A phenylalanine at the end of an accessible β-strand marks this site, with hydrophobic neighbours beside it and arginines around the rim. It belongs to the target, an endonuclease domain-containing protein from Williamsia, and the binder facing it is a 68-residue minibinder.

Target sequence, possibly one domain of the protein: MLDRAPSPVTVCAPRGRHGSRLDGVAVVHRDLDPADVVTVDGLPIVSKALAALEASVTHGAGVLDTALQRRMVTLDEVIATNDRYPGRTGAPRASAIIAACATGARSQAERLAHRLLREAGISGWTANAAASGYEGDILFEAARVLVEIDGFAFHSAASDFQRDRTRQNALVAAGWTVLRFTWADLTERPGHVVAMISHALRRAA

Starting binder: MELDKDEEIDRVVIEIEKDDDGESISINVYVLNKNDNPLFAFEIIVSKGKFKEALKDVLEFAEEVLKQ

This is the structural model for those sequences.
Amino acid sequence: MLDRAPSPVTVCAPRGRHGSRLDGVAVVHRDLDPADVVTVDGLPIVSKALAALEASVTHGAGVLDTALQRRMVTLDEVIATNDRYPGRTGAPRASAIIAACATGARSQAERLAHRLLREAGISGWTANAAASGYEGDILFEAARVLVEIDGFAFHSAASDFQRDRTRQNALVAAGWTVLRFTWADLTERPGHVVAMISHALRRAA
Amino acid sequence: MELDKDEEIDRVVIEIEKDDDGESISINVYVLNKNDNPLFAFEIIVSKGKFKEALKDVLEFAEEVLKQ
């Protein structure tokens, strides 16, 4: 349930459990996937990802954009959440909002990365090209080096670097060296990004 | 205010992991200040056959960074 005020706390009783004993809490019966219910102090509530997505449908893409920037949710969490309910009211709008947030952040990161490469005099790359059947952000075909940029700063941790393991393993099996940087790296320490790319290119030559 | 102390590089941590496919190796590199806060972090993913060359690139990067 989305509304124009901060979303109310939605309480769901887990399977095999009788509900929390918190008087004054509104209990809303929804057919929710267990992945969208979290327990806080013994109370089952709607996940942050589902809440942010539903609030965005009601109040606009800025809600989701803010939640992503504040690291309250990740884009992958929101996409997975949206995919669990394809036929619900607002699903097309939710999908459009997610796409806009992802496109804007990715485009900014790509433009910055391209500018850094040009300013450093690094050539021989193509953007958004196929590497062994997979689209890559920046490809150095001759060197077999692929550079990937996360679109959001909160994806800088090592755990996020493992998200696309099947794709990355296929690329490595095809002979690619994959470098992954974050948006924060590009904005805060661009010289390190260029330095590491340069090292990889020299070794491949 | 001496913001430079929080931006001063203290050490580089290199973590090497074998992926579940038994062929891919991930090299995770973290540049840390004295408070263990990351100033820069990236990942290189290569085959076993390219691991030695990739590690040499990382070591050269670390040496350059630690000169600062």

That phenylalanine is the target's F181, and binder residues F40 and F42 both rest against it. They lie on the binder's third strand, whose backbone pairs with the target's at V178 and R180. The binder's helix runs along a target helix carrying H192, M196, H199 and R203.

All structures and binding outcomes here are computed predictions, not measurements. Each candidate is made from, and compared with, the best design so far, which I call the template.

## Candidate 1: F42→L

The binder's F42, in the third strand, touches the target's F181 and M196. With leucine there, predicted binding is much stronger, and this becomes the template.

L42 keeps those partners and adds target L179. Elsewhere, binder E7 gains a backbone hydrogen bond to target R189, and binder V65 meets target H192. The smaller, branched side chain probably fits this hydrophobic patch better, letting the surfaces settle together.

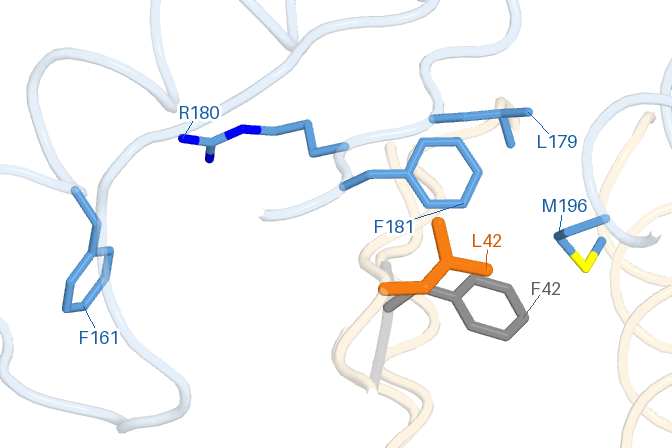
F42→L with the old side chain in gray, the new one in orange, and target residues including L179, F181 and M196 in blue. Here and below, any dashes link polar atoms that lie close in one sampled model; the text goes by what most predictions agree on, which may be fewer bonds.

## Candidate 2: A41→P

Next along the binder strand, A41 touches target F154 and makes a backbone hydrogen bond to target D185. The proline variant underperforms badly in silico and is dropped.

No reliable bound arrangement emerges. Proline lacks an amide hydrogen and restricts the backbone, so it plausibly removes that bond and distorts the strand.

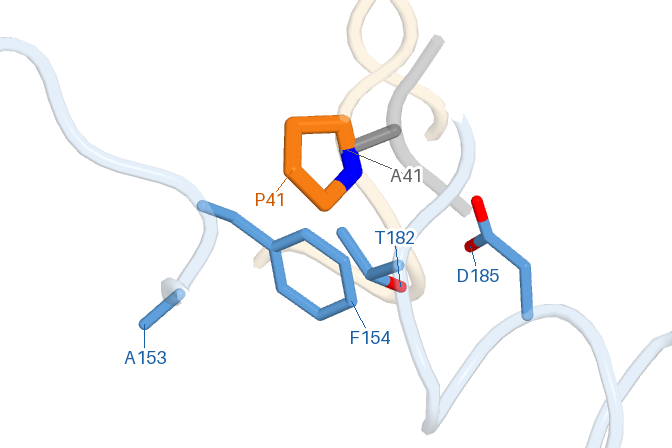
A41→P laid onto the template's pose, near target F154, T182 and D185.

## Candidate 3: D20→E and I45→L

Binder loop residue D20 has no steady target contact, while I45, in the third strand, lies against the target's Q168, V172, V178 and R180. The modelled interface improves, and both mutations are kept.

L45 preserves the backbone pairing with target V178, but its side chain now rests on target R165 and Q168. Binder L42 also reaches target R180. Since E20 still has no steady partner, leucine is the likelier cause, though neither mutation is tested alone.

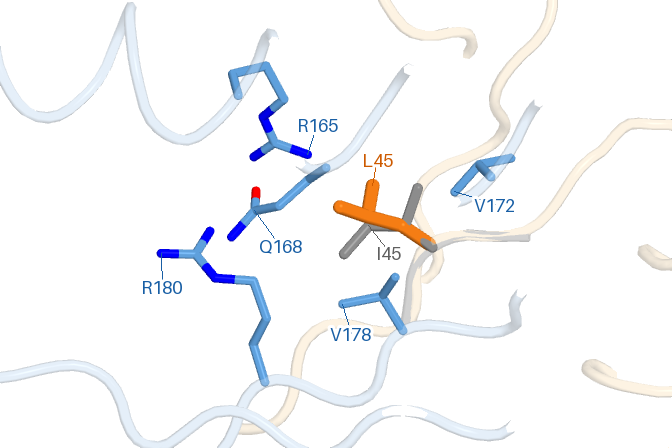
I45→L among target R165, Q168, V172, V178 and R180.

## Candidate 4: E43→Y and V65→H

The binder's E43 pairs its backbone with target R180 and forms salt bridges to target R165 and R180. V65, on the binder helix, touches target H192. Computed binding goes down sharply, so the template stays.

The variant cannot be placed with confidence. Losing an acid between arginines looks costly, but a polar histidine in place of valine could also contribute.

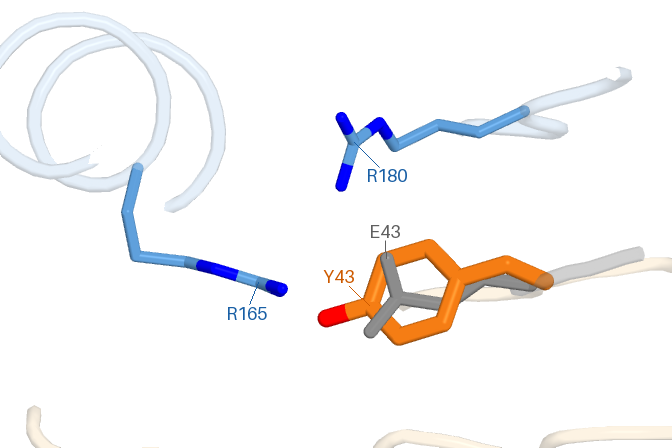
E43→Y overlaid on the template's pose, with target R165 and R180.

## Candidate 5: I9→P and F40→M

I9, in a binder loop, only grazes target R189 and H192. The binder's F40 sits among the target's F181, D185, R189, H192 and V193. This candidate is expected to be a weaker binder and is set aside.

M40 has the same neighbours, and P9 still brushes H192. However, binder L42 loses target L179 and R180, and binder K56 loses target R203, suggesting a shift in how the binder sits. Either mutation could be responsible.

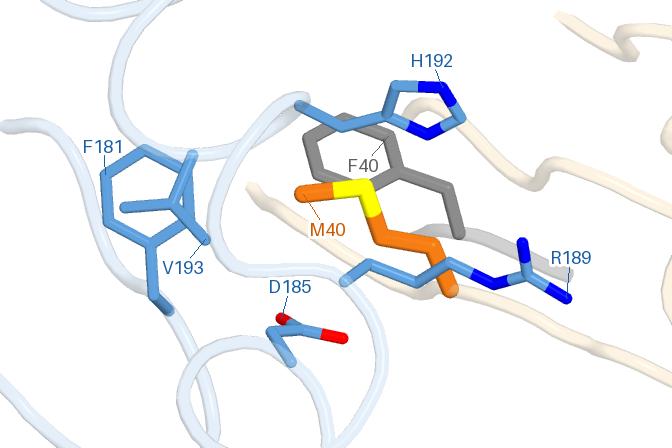
F40→M with target F181, D185, R189, H192 and V193.

## Candidate 6: E53→Y and V58→W

Both positions are on the binder helix, where E53 leans on target R203 and V58 just reaches target M196. The modelled interface deteriorates severely, and neither mutation is kept.

There is no dependable pose to inspect. Tryptophan may be too bulky for valine's space, and tyrosine removes a negative charge near an arginine, but their effects cannot be separated.

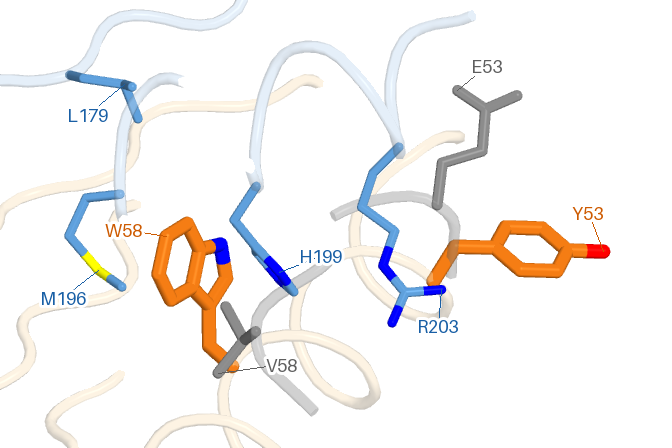
V58→W and E53→Y with target L179, M196, H199 and R203.

## Candidate 7: K50→R and D57→A

On the same helix, K50 hydrogen-bonds to the backbone of target G175. Binder D57 touches target H199 and forms a salt bridge with target R203. The pair outperforms the template in silico and is carried forward.

R50 hydrogen-bonds to the target backbone at A143, R144 and G175, and also to target T177. A57 gives up the salt bridge but stays against H199 and R203, while binder E53 and V58 pick up packing with target A204 and M196, respectively. Arginine's broad hydrogen-bonding group may anchor the helix, and alanine may let it sit closer. Neither can be credited alone.

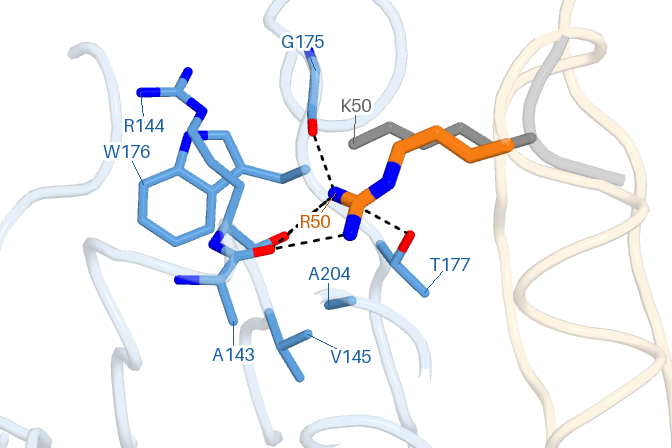
K50→R with target residues including A143, R144, G175 and T177.

## Candidate 8: L45→E and F61→Y

The binder's L45 lies against target R165 and Q168, and its helix residue F61 covers target H192, A195 and M196. Predicted binding is much weaker, and the template is unchanged.

E45 retains Q168 and the strand pairing but no longer packs against R165. Y61 adds a hydrogen bond to H192 and contact with target H199. The backbone bond to target R189 passes from binder E7 to L39, and binder D21 and S24 both lose target N169. Partly burying a charge or a hydroxyl may cost more than the new contacts repay.

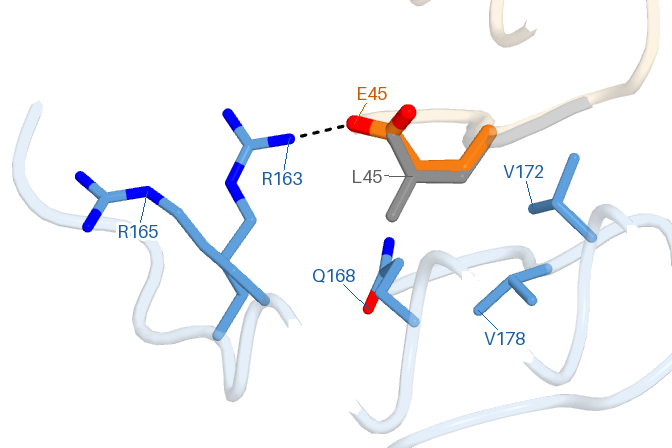
L45→E with target R163, R165, Q168, V172 and V178.

## Candidate 9: F40→M

Here methionine is the only mutation, replacing the binder ring that contacts target F181, D185, H192 and V193. Computed binding goes down, so phenylalanine stays.

M40 reaches the same residues and binder I44 gains target M196, but binder D21 loses target N169. As in candidate 5, binder L42 loses target L179 and R180. The rigid ring seems to seat the strand in a way that flexible methionine does not.

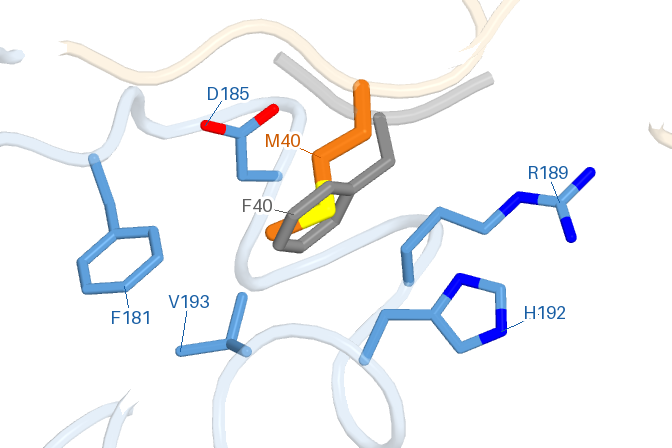
F40→M surrounded by target F181, D185, R189, H192 and V193.

## Candidate 10: A41→P

In the current template, binder A41 still makes its backbone hydrogen bond to target D185. With proline, the design is expected to be a far weaker binder, and it is discarded.

Once more, no convincing complex forms. The repeat supports a backbone requirement that the intervening mutations have not relaxed.

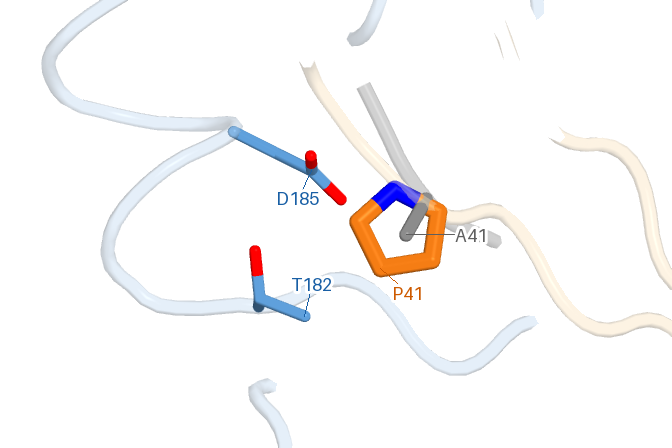
A41→P superimposed on the template's pose, beside target T182 and D185.

## Candidate 11: S26→N and N37→L

Neither S26, in the binder's second strand, nor N37, in a binder loop, contacts the target steadily. Predicted binding is about the same, and the template is retained.

N26 grazes target R165, L37 finds no steady partner, and binder S24 loses its hydrogen bond to target N169. These peripheral changes appear to matter little.

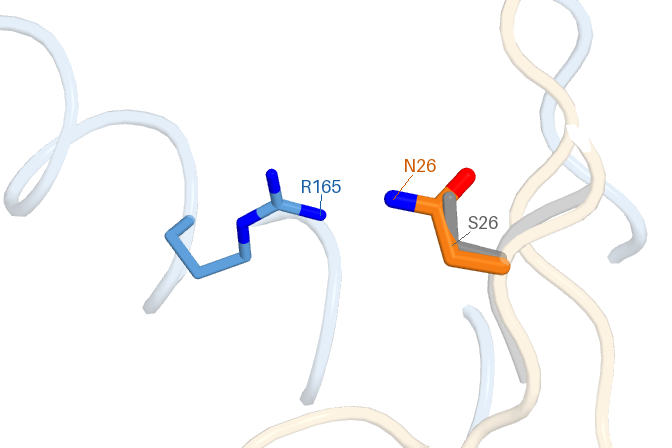
S26→N near target R165.

## Candidate 12: E7→L and F40→M

Binder loop residue E7 has a backbone hydrogen bond to target R189, and binder F40 occupies the patch around target F181 and V193. This combination underperforms by a wide margin in silico and is not kept.

Its placement on the target is uncertain. F40→M alone has a milder cost, so E7→L probably adds to the damage, perhaps by removing a negative charge near R189.

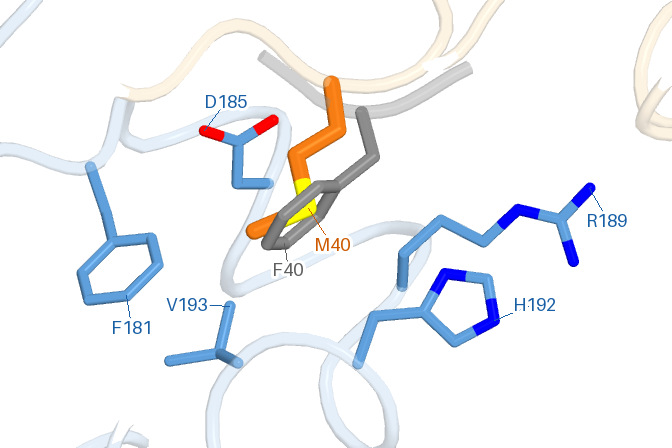
F40→M shown with target F181, D185, R189, H192 and V193.

## Candidate 13: I9→K and L45→Q

The binder's I9 lightly brushes target R189 and H192, while its L45 rests on target R165 and Q168. The modelled interface deteriorates greatly, leaving the template in place.

No trustworthy pose is available. Lysine could be repelled by R189, and glutamine gives up leucine's hydrophobic surface. The latter echoes candidate 8, although both cases include another mutation.

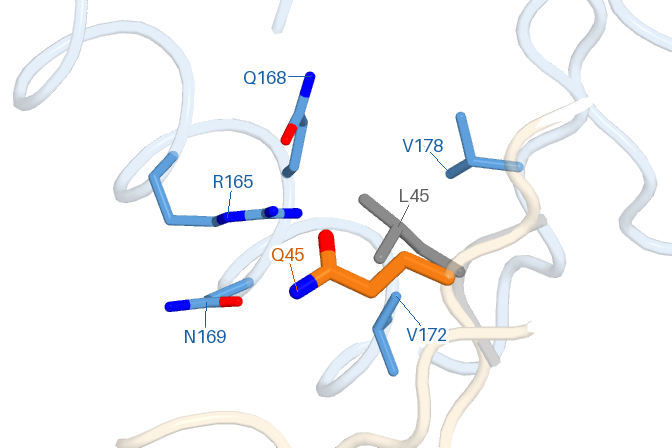
L45→Q laid onto the template's pose, with target R165, Q168, N169, V172 and V178.

## Candidate 14: D21→N

D21, in a binder loop, touches target N169. Swapping its acid for an amide leaves computed binding essentially level, and the mutation is not adopted.

N21 has no steady target contact, which suggests that neither the charge nor the contact contributes much here.

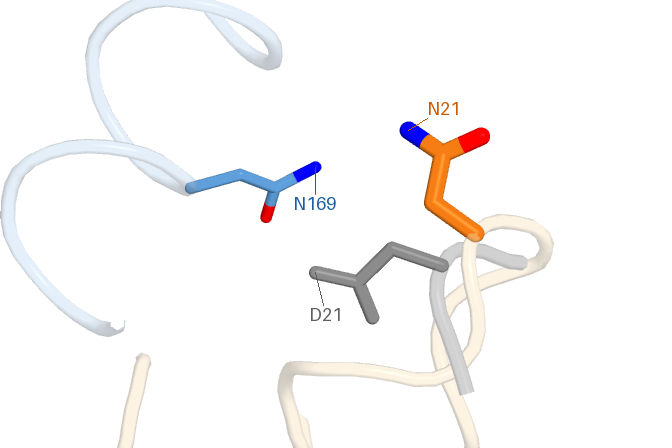
D21→N near target N169.

## Candidate 15: D19→E and D21→N

The same swap now comes with a longer acid at binder D19, which forms a salt bridge to target R165 and a hydrogen bond to target N169. The candidate performs about like the template in silico and does not replace it.

E19 keeps the salt bridge but loses the hydrogen bond, and N21 only skims N169. Contacts with this target asparagine again look dispensable.

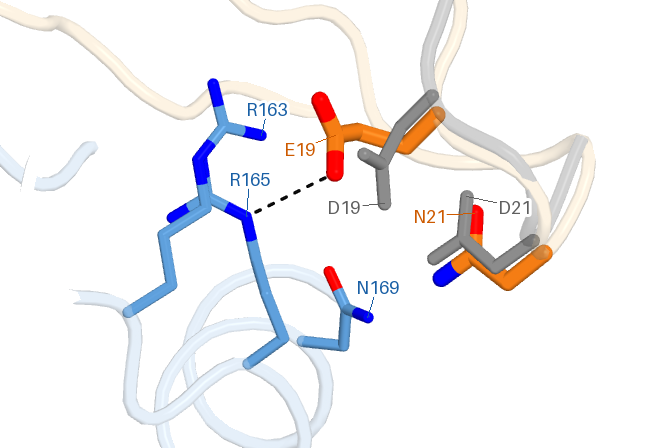
D19→E and D21→N with target R163, R165 and N169.

## Candidate 16: E64→R

E64, late in the binder helix, hydrogen-bonds to target H199. After this charge reversal, predicted binding is far weaker, and glutamate stays.

The variant has no well-defined position on the target. Arginine probably disrupts the bond to H199 and brings positive charge toward a target helix already carrying R202 and R203.

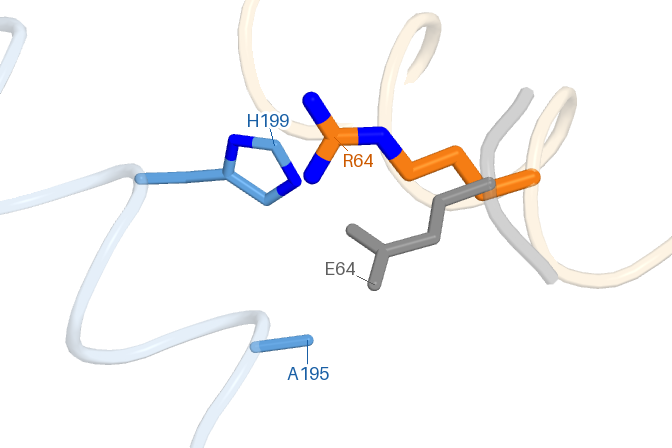
E64→R with target A195 and H199.

## The resulting design

The best design overall is candidate 7, which carries D20→E, F42→L, I45→L, K50→R and D57→A. Its predicted binding is much stronger than the starting binder's, and its interface is modelled with confidence.

Final sequence: MELDKDEEIDRVVIEIEKDEDGESISINVYVLNKNDNPLFALEILVSKGRFKEALKAVLEFAEEVLKQ

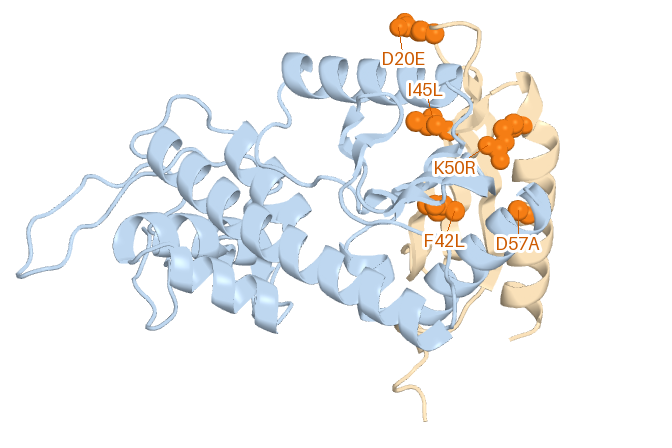
The whole final complex, with the target in pale blue, the binder in pale orange and side chains that differ from the start as orange spheres.

## What this target wants

The predictions favor a binder strand paired with target V178 and R180, with hydrophobic side chains covering the area around target F181. On that binder strand, phenylalanine is preferred to methionine at 40, and leucine to phenylalanine at 42. Position 41 appears to need a backbone able to bond to target D185. An acid at 43, facing target R165 and R180, and leucine at 45 are also favored, though that evidence comes from paired mutations.

On the binder helix, the predictions favor arginine at 50 together with alanine at 57, and glutamate at 64 facing target H199. The best design also keeps binder V58, F61 and V65 as a nonpolar face against target H192 and M196. Binder positions 19, 21, 26 and 37 tolerate the changes tried.

For predicted binding, the clearest things to avoid in the binder are proline at 41, arginine at 64 and, less severely, methionine at 40. Polar residues at 45, extra bulk at 58 and loss of the acids at 7, 43 or 53 are suspect too, but none is tested alone.